The target is mitochondrial glutaredoxin-2 from Elasmobranchii.

Target sequence: MVACLWCTHVSTRLPSVRMGQLFTKLPEAQREAALHFIRNQVVQNCVVIFSKTYCPYCAKAKGIFEEIGANFKAIELDQRKDGDHIQNTLAELTGARTVPRVFVNGKCIGGASDTHKLHSSGKLLPLVLRCSPPCKWDDSYSLPRSH

Starting minibinder: SNYVIEFFKNTELTEELQEKFLKDMADDYGEEELKDSAEYYQELVDNAEDEELRRKLQRFLNLLKEYLKELEESQ

Co-folded model of the target and the binder:
């Protein structure tokens, strides 16, 4: 069995230098990268939980989705180098910085208490069942504040 | 399944890492949420399956309680 020794040595490794934004990651560039990541996760997965591994509220939210039999994608912000950028961008998009930040069918439903309220009222499972990926990105998120 | 228990079981938790987690938690939450978290961790400690897990959880709980004490003394 020949491993691909001719996996092209494509020497097009781009230099890390770019005009303006290429020398440093400006706050706007970091924000745009985080937004792109969040959008991709939320569009591809019916349930996305932005989370931290040690957080009791995050564990409770995960448990609720397990209880209703829903698959979820957890993004552990404390395990990522860009975790703070993602969390700050979530705060801009959703109005809250706290974890968990929970998305169902492309929309933020809030945090742990909001998830619990929907669950205890019988409204959470129907929201999940209405989802058919790719989920629709909420257009209200597309207008970030400029400074 | 308890996701916090699973994390503590499977992770080498240095003092520096646990202090980082406390700082992140304190940046995210107010005093009431931190008190709720301390109660949560106390329950995990009280029900820990083995001594190694108990020690890891207890260490983090102690850091959290000390921070809460400092908050109260600064008010």

Every structure and every effect on binding described here comes from computation, with no experimental measurement behind it.

Q: What do Phe21Leu and Asp28Glu, both in the binder's second helix, do to the starting design?

A: They are predicted to destabilize the complex. Leu21 still lies against the target's Tyr54, but without an aromatic ring. Asp28 formed salt bridges with target Lys52 and Arg97 and a hydrogen bond with Gln87, and the longer Glu28 keeps these except for Arg97. Either change could be responsible, and the starting design remains the current lead.

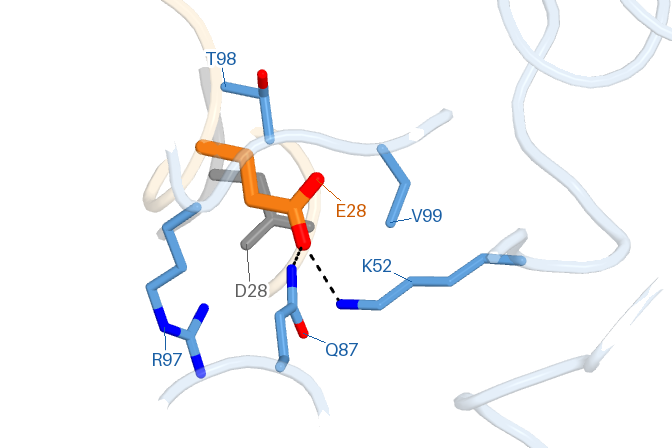
Asp28Glu near target Lys52, Gln87 and Arg97, with the old side chain in gray, the new one in orange and target residues in blue. Each close-up shows one of several predicted models, with close polar atoms joined by dashes; the text follows the consensus of the predictions, so the two can differ.

Q: How about Phe21Tyr and Asp28Ala at the same positions?

A: This variant is a much poorer predicted binder. Tyr21 preserves the contact with target Tyr54, but Ala28 has no charge or polar group and only grazes target Thr98. Losing the links to the target's Lys52, Arg97 and Gln87 is the likelier cause.

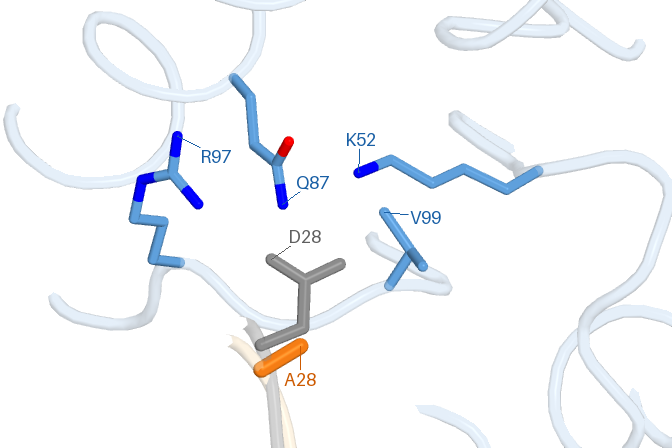
Asp28Ala with target Lys52, Gln87, Arg97 and Val99.

Q: What happens with Met25Trp in helix 2 and Glu33Arg in helix 3?

A: By the model, the design is less likely to bind. Met25 rested on target Tyr54, whereas the bulky Trp25 finds no lasting partner. Arg33 stays against target Tyr57 and hydrogen-bonds to the backbone of Val99, but the binder's Tyr29 loses its own contacts with both. The arginine may simply displace a useful neighbour.

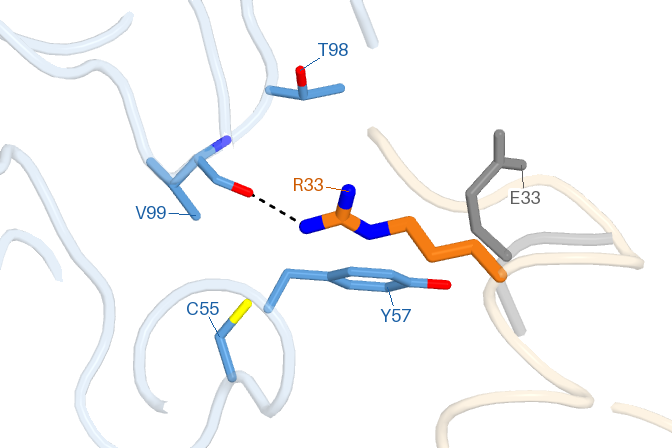
Glu33Arg beside target Tyr57, Thr98 and Val99.

Q: And if Asp28Gln is paired with Glu33Tyr?

A: The pair is predicted to destabilize the complex severely. Tyr33 extends the contact at target Tyr57 to Pro56. Neutral Gln28 hydrogen-bonds to the target's Val99 backbone but gives up Lys52, Arg97 and Gln87. Binder Asp24 picks up Lys52, yet this apparently cannot replace an acid at position 28.

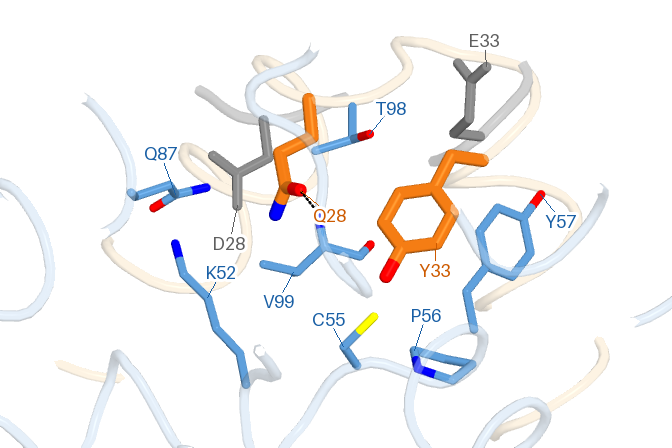
Asp28Gln and Glu33Tyr among target Lys52, Pro56, Tyr57, Gln87 and Val99.

Q: What is the effect of Tyr3Phe in helix 1 with Leu68Ile in helix 4?

A: The result is a poorer predicted binder. Phe3 sits against the target's Lys62, Glu66 and Phe72 as tyrosine did, but lacks the hydroxyl that bonded to Glu66. Position 68 stays off the target, so any effect there would be indirect. Binder Tyr29 also loses its hold on target Cys55 and the Val99 backbone, leaving several possible causes.

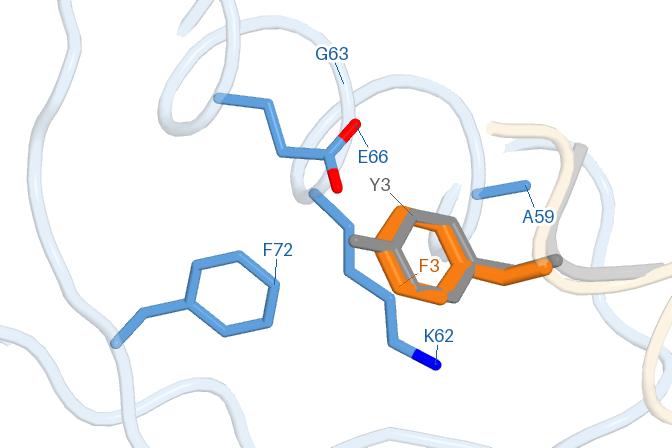
Tyr3Phe facing target Lys62, Glu66 and Phe72.

Q: What comes of Phe21Trp and Met25Phe, a turn apart in helix 2?

A: They are predicted to stabilize the complex, and this variant becomes the current lead. Trp21 keeps the contact with target Tyr54 and adds a hydrogen bond to Asp78 through its ring nitrogen. Phe25 touches target Tyr57 as well as Tyr54, and binder Asp24 gains a salt bridge with Lys52. Broader aromatic surfaces probably fit well around Tyr54, though the mutations share the credit.

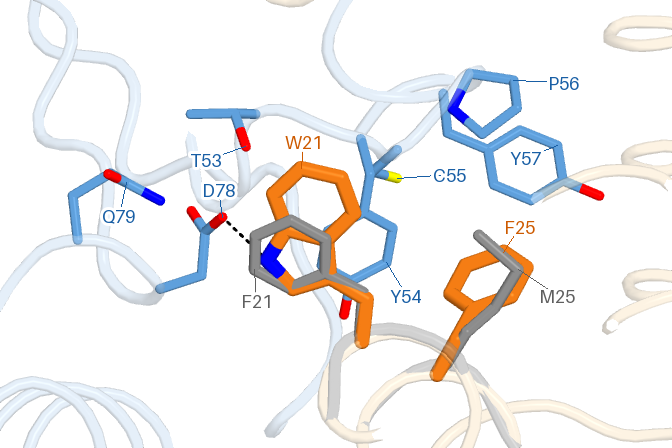
Met25Phe and Phe21Trp near target Tyr54, Tyr57 and Asp78, with the old binder laid onto the new pose.

Q: With Trp21 and Phe25 in place, what do Tyr41Phe in helix 3 and Phe60Tyr in helix 4 do?

A: The model finds binding far less likely. Tyr41 hydrogen-bonded to the backbone of target Tyr54 and leaned on Pro56, while Phe41, with no hydroxyl, only brushes them. Position 60 gains a hydroxyl and loosens its contact with Tyr54, and binder Trp21 loses its bond to target Asp78. A polar group seems to help only where it has a partner.

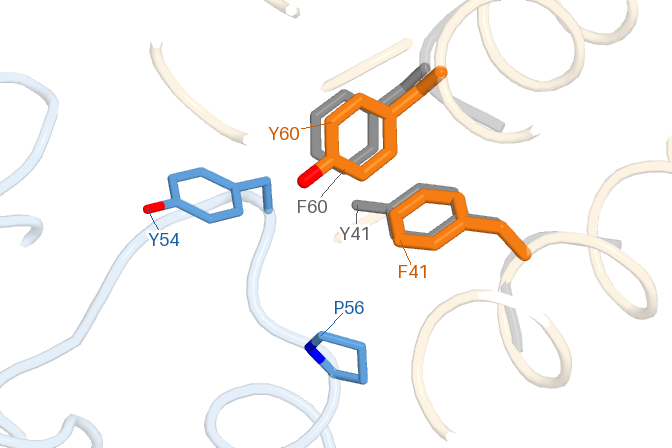
Tyr41Phe and Phe60Tyr around target Tyr54 and Pro56.

Q: How does the binder respond to Asp28Leu and, in the loop after helix 2, Tyr29Leu?

A: It becomes a far poorer predicted binder, and it shifts on the target. Leu28 touches target Lys52 but cannot form aspartate's salt bridges or hydrogen bond. Leu29 retains target Tyr57 while losing Thr98 and the bond to the Val99 backbone. Greasy side chains appear ill suited to this polar patch.

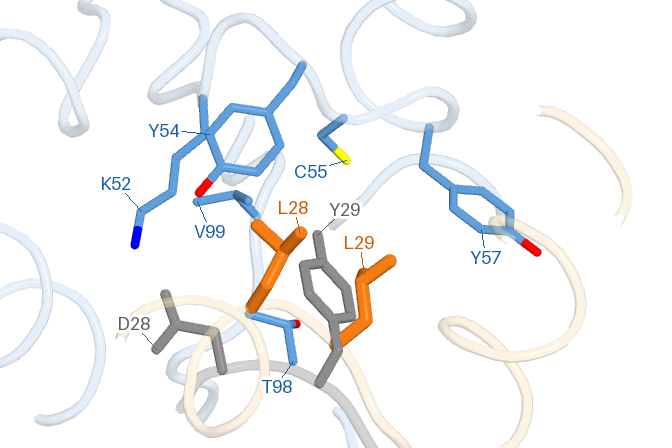
Asp28Leu and Tyr29Leu near target Lys52, Tyr57, Thr98 and Val99, with the old binder superimposed on the new pose.

Q: What about Phe25Glu together with Asp28Ser?

A: A large destabilization of the complex is predicted, and the binder adopts a different pose. Glu25 puts a charge where a ring lay against the target's Tyr54 and Tyr57, and makes only glancing contacts. Ser28 loses the salt bridges and merely skims target Thr98. The variant probably removes a hydrophobic anchor and an electrostatic one together.

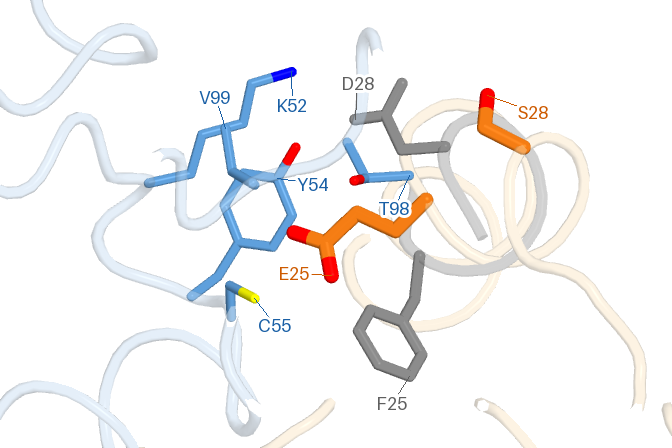
Phe25Glu and Asp28Ser near target Lys52, Tyr54 and Thr98, with the old binder overlaid on the new pose.

Q: How do Phe7Thr in helix 1 and Ser37Phe in helix 3 fare?

A: They give a better predicted binder, which takes over as the current lead. Phe7 touched target Thr53 and Gln79, while the smaller Thr7 stays against Thr53 and hydrogen-bonds to its backbone. Ser37 met only target Pro56, and Phe37 covers Tyr57 too. Binder Val4 also reaches target Tyr54. Both new side chains plausibly help, and the gain comes although Trp21 loses its bond to target Asp78.

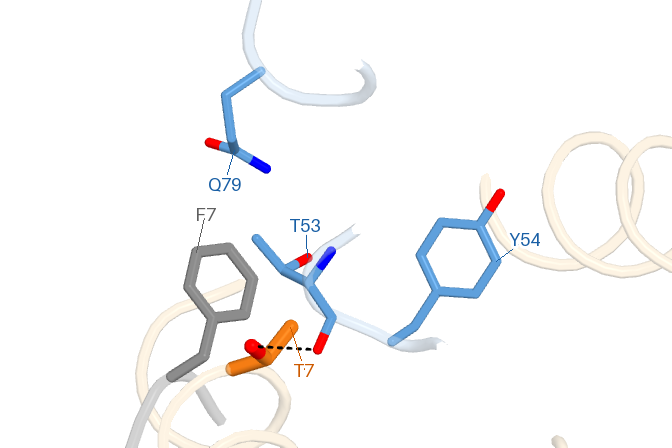
Phe7Thr beside target Thr53, Tyr54 and Gln79.

Q: On this background, what do Tyr3Phe and Asp36Glu in helix 3 change?

A: Predicted binding is essentially unchanged, so the current lead stays. Phe3 gives up the hydrogen bond to target Glu66 but adds contact with Ala59 and Phe72. Glu36 bonds to target Tyr57 just as aspartate did. The Tyr3 hydroxyl looks dispensable here, perhaps because extra packing makes up for it.

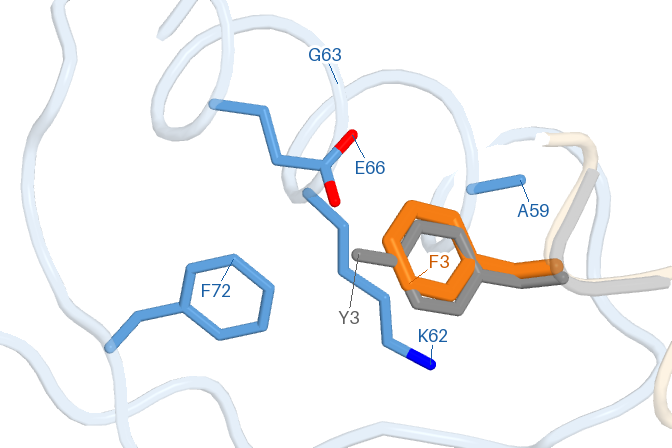
Tyr3Phe with target Ala59, Lys62, Glu66 and Phe72.

Q: What follows from Thr7Phe combined with Phe37Val?

A: The model rates this variant less likely to bind. Phe7 touches target Thr53 but cannot bond to its backbone, and the short Val37 reaches Pro56 but not Tyr57. The binder's Val4 and Phe25 also lose target Tyr54. This fits a role for Thr7, Phe37 or both, without separating them.

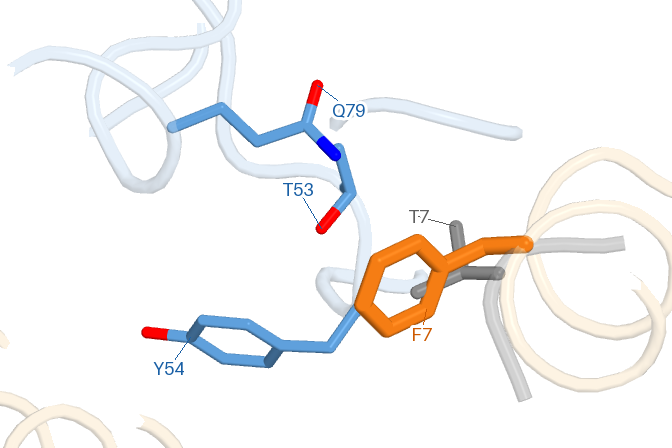
Thr7Phe next to target Thr53, Tyr54 and Gln79.

Q: How do Phe25Tyr and Tyr29Arg compare with the current lead?

A: They make a poorer predicted binder. Tyr25 keeps the ring's present contacts with target Tyr54 and Cys55 and adds Pro56. Arg29 reproduces tyrosine's contacts with target Tyr57, Thr98 and the Val99 backbone. Binder Val4 slips off target Tyr54, but otherwise the contacts do little to explain the decline.

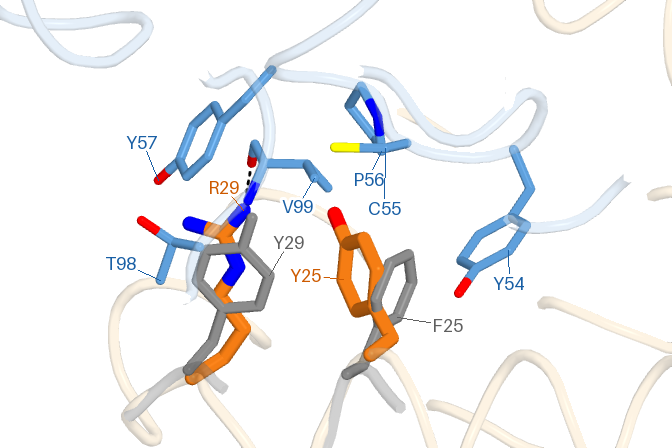
Tyr29Arg and Phe25Tyr along target Tyr54, Cys55, Pro56, Tyr57, Thr98 and Val99.

Q: What do Thr7Pro and Trp21Phe do?

A: They are predicted to destabilize the complex greatly. Pro7 touches the target's Thr53 and Tyr54, but the hydrogen bond to the Thr53 backbone is gone. Proline also lacks the amide hydrogen that a helix relies on, so it may strain helix 1. Phe21 still meets target Tyr54, with a smaller ring.

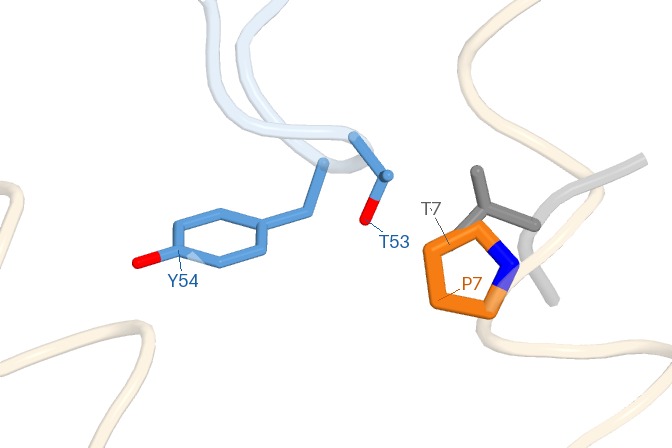
Thr7Pro against target Thr53 and Tyr54.

Q: What is the outcome of Phe25His with Asp36Ala?

A: Binding becomes much less likely, by the model. The more polar His25 leaves target Tyr54 and Cys55 for Lys52 and Asp78, hydrogen-bonding to the lysine. Ala36 cannot bond to target Tyr57, and binder Thr7 loses target Thr53. Histidine's new partners seem a poor trade for the hydrophobic contact, though the alanine may contribute too.

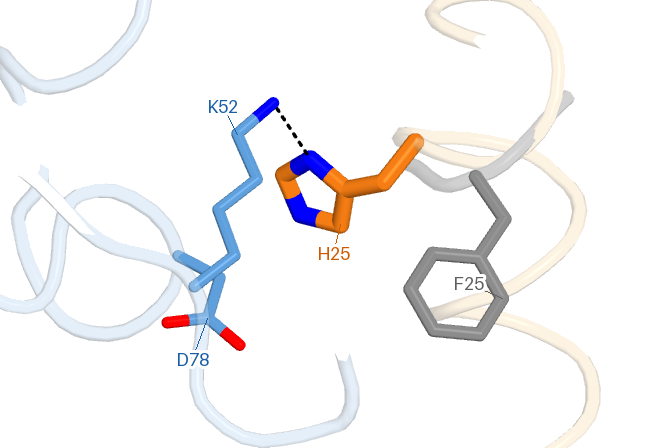
Phe25His near target Lys52 and Asp78, with the old binder placed on the new pose.

Q: What if Trp21Phe is paired with Thr7Phe?

A: This is a poorer predicted binder than the current lead. Phe7 touches target Thr53 and Tyr54 without the backbone hydrogen bond, and Phe21 offers Tyr54 less surface than tryptophan. Binder Asp28 regains a salt bridge with target Lys52, which does not rescue the variant. The drop is smaller than with Thr7Pro and the same Phe21, so proline is the worse choice at position 7.

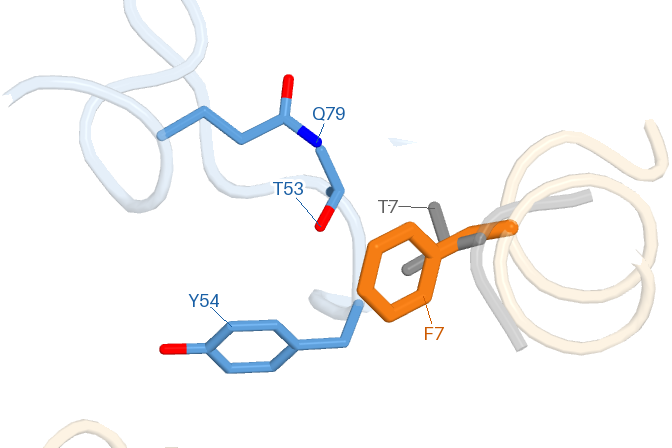
Thr7Phe with target Thr53, Tyr54 and Gln79.

Q: How does the design respond to Val4Asn in helix 1 and Trp21Leu?

A: The complex is predicted to be far less stable. Both new residues still touch target Tyr54, so lost partners do not explain it. The quality of the contact may: asparagine brings a polar amide to the ring, and leucine is much smaller than tryptophan.

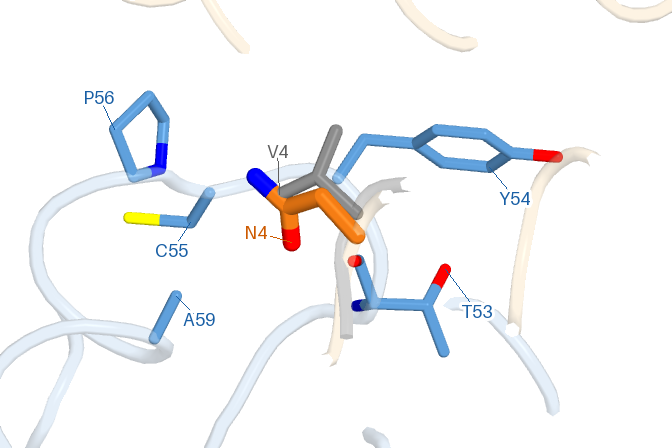
Val4Asn near target Thr53, Tyr54, Pro56 and Ala59.

The best design overall carries Phe7Thr, Phe21Trp, Met25Phe and Ser37Phe. It is a better predicted binder than the start, and its interface is modelled with confidence.

Final sequence: SNYVIETFKNTELTEELQEKWLKDFADDYGEEELKDFAEYYQELVDNAEDEELRRKLQRFLNLLKEYLKELEESQ

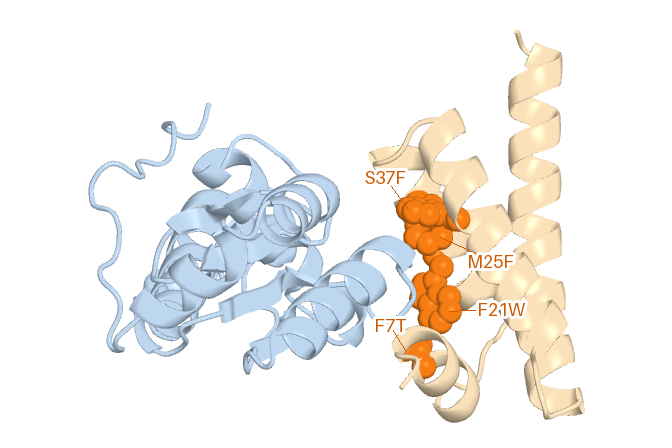
The whole final complex, with the target in pale blue, the binder in pale orange and the side chains that differ from the start as orange spheres.

The predictions favor a binder that surrounds the target's stretch from Thr53 to Tyr57 with hydrophobic, mostly aromatic side chains. Binder Val4, Trp21 and Phe25 gather around target Tyr54, while Phe37, Tyr40 and Tyr41 cover Pro56, with Phe37 also reaching Tyr57. At binder position 25, phenylalanine fares best of the residues tried.

They also favor hydroxyls that meet the target's backbone: binder Thr7 to Thr53, Tyr41 to Tyr54 and Tyr29 to Val99. Acids suit the polar edge, where binder Asp28 engages target Arg97 and Gln87 and Asp24 pairs with Lys52. Every variant that replaced Asp28 did worse, and far worse when the charge was removed. There is more freedom at binder positions 3 and 36, where phenylalanine and glutamate were tolerated together.

Since the mutations came in pairs, the verdict on any one residue is tentative. Still, the predictions argue against proline at binder position 7, polar residues at 4 and 25, a smaller side chain at 21 or 37, a neutral one at 28, and giving up the tyrosines at 29 and 41.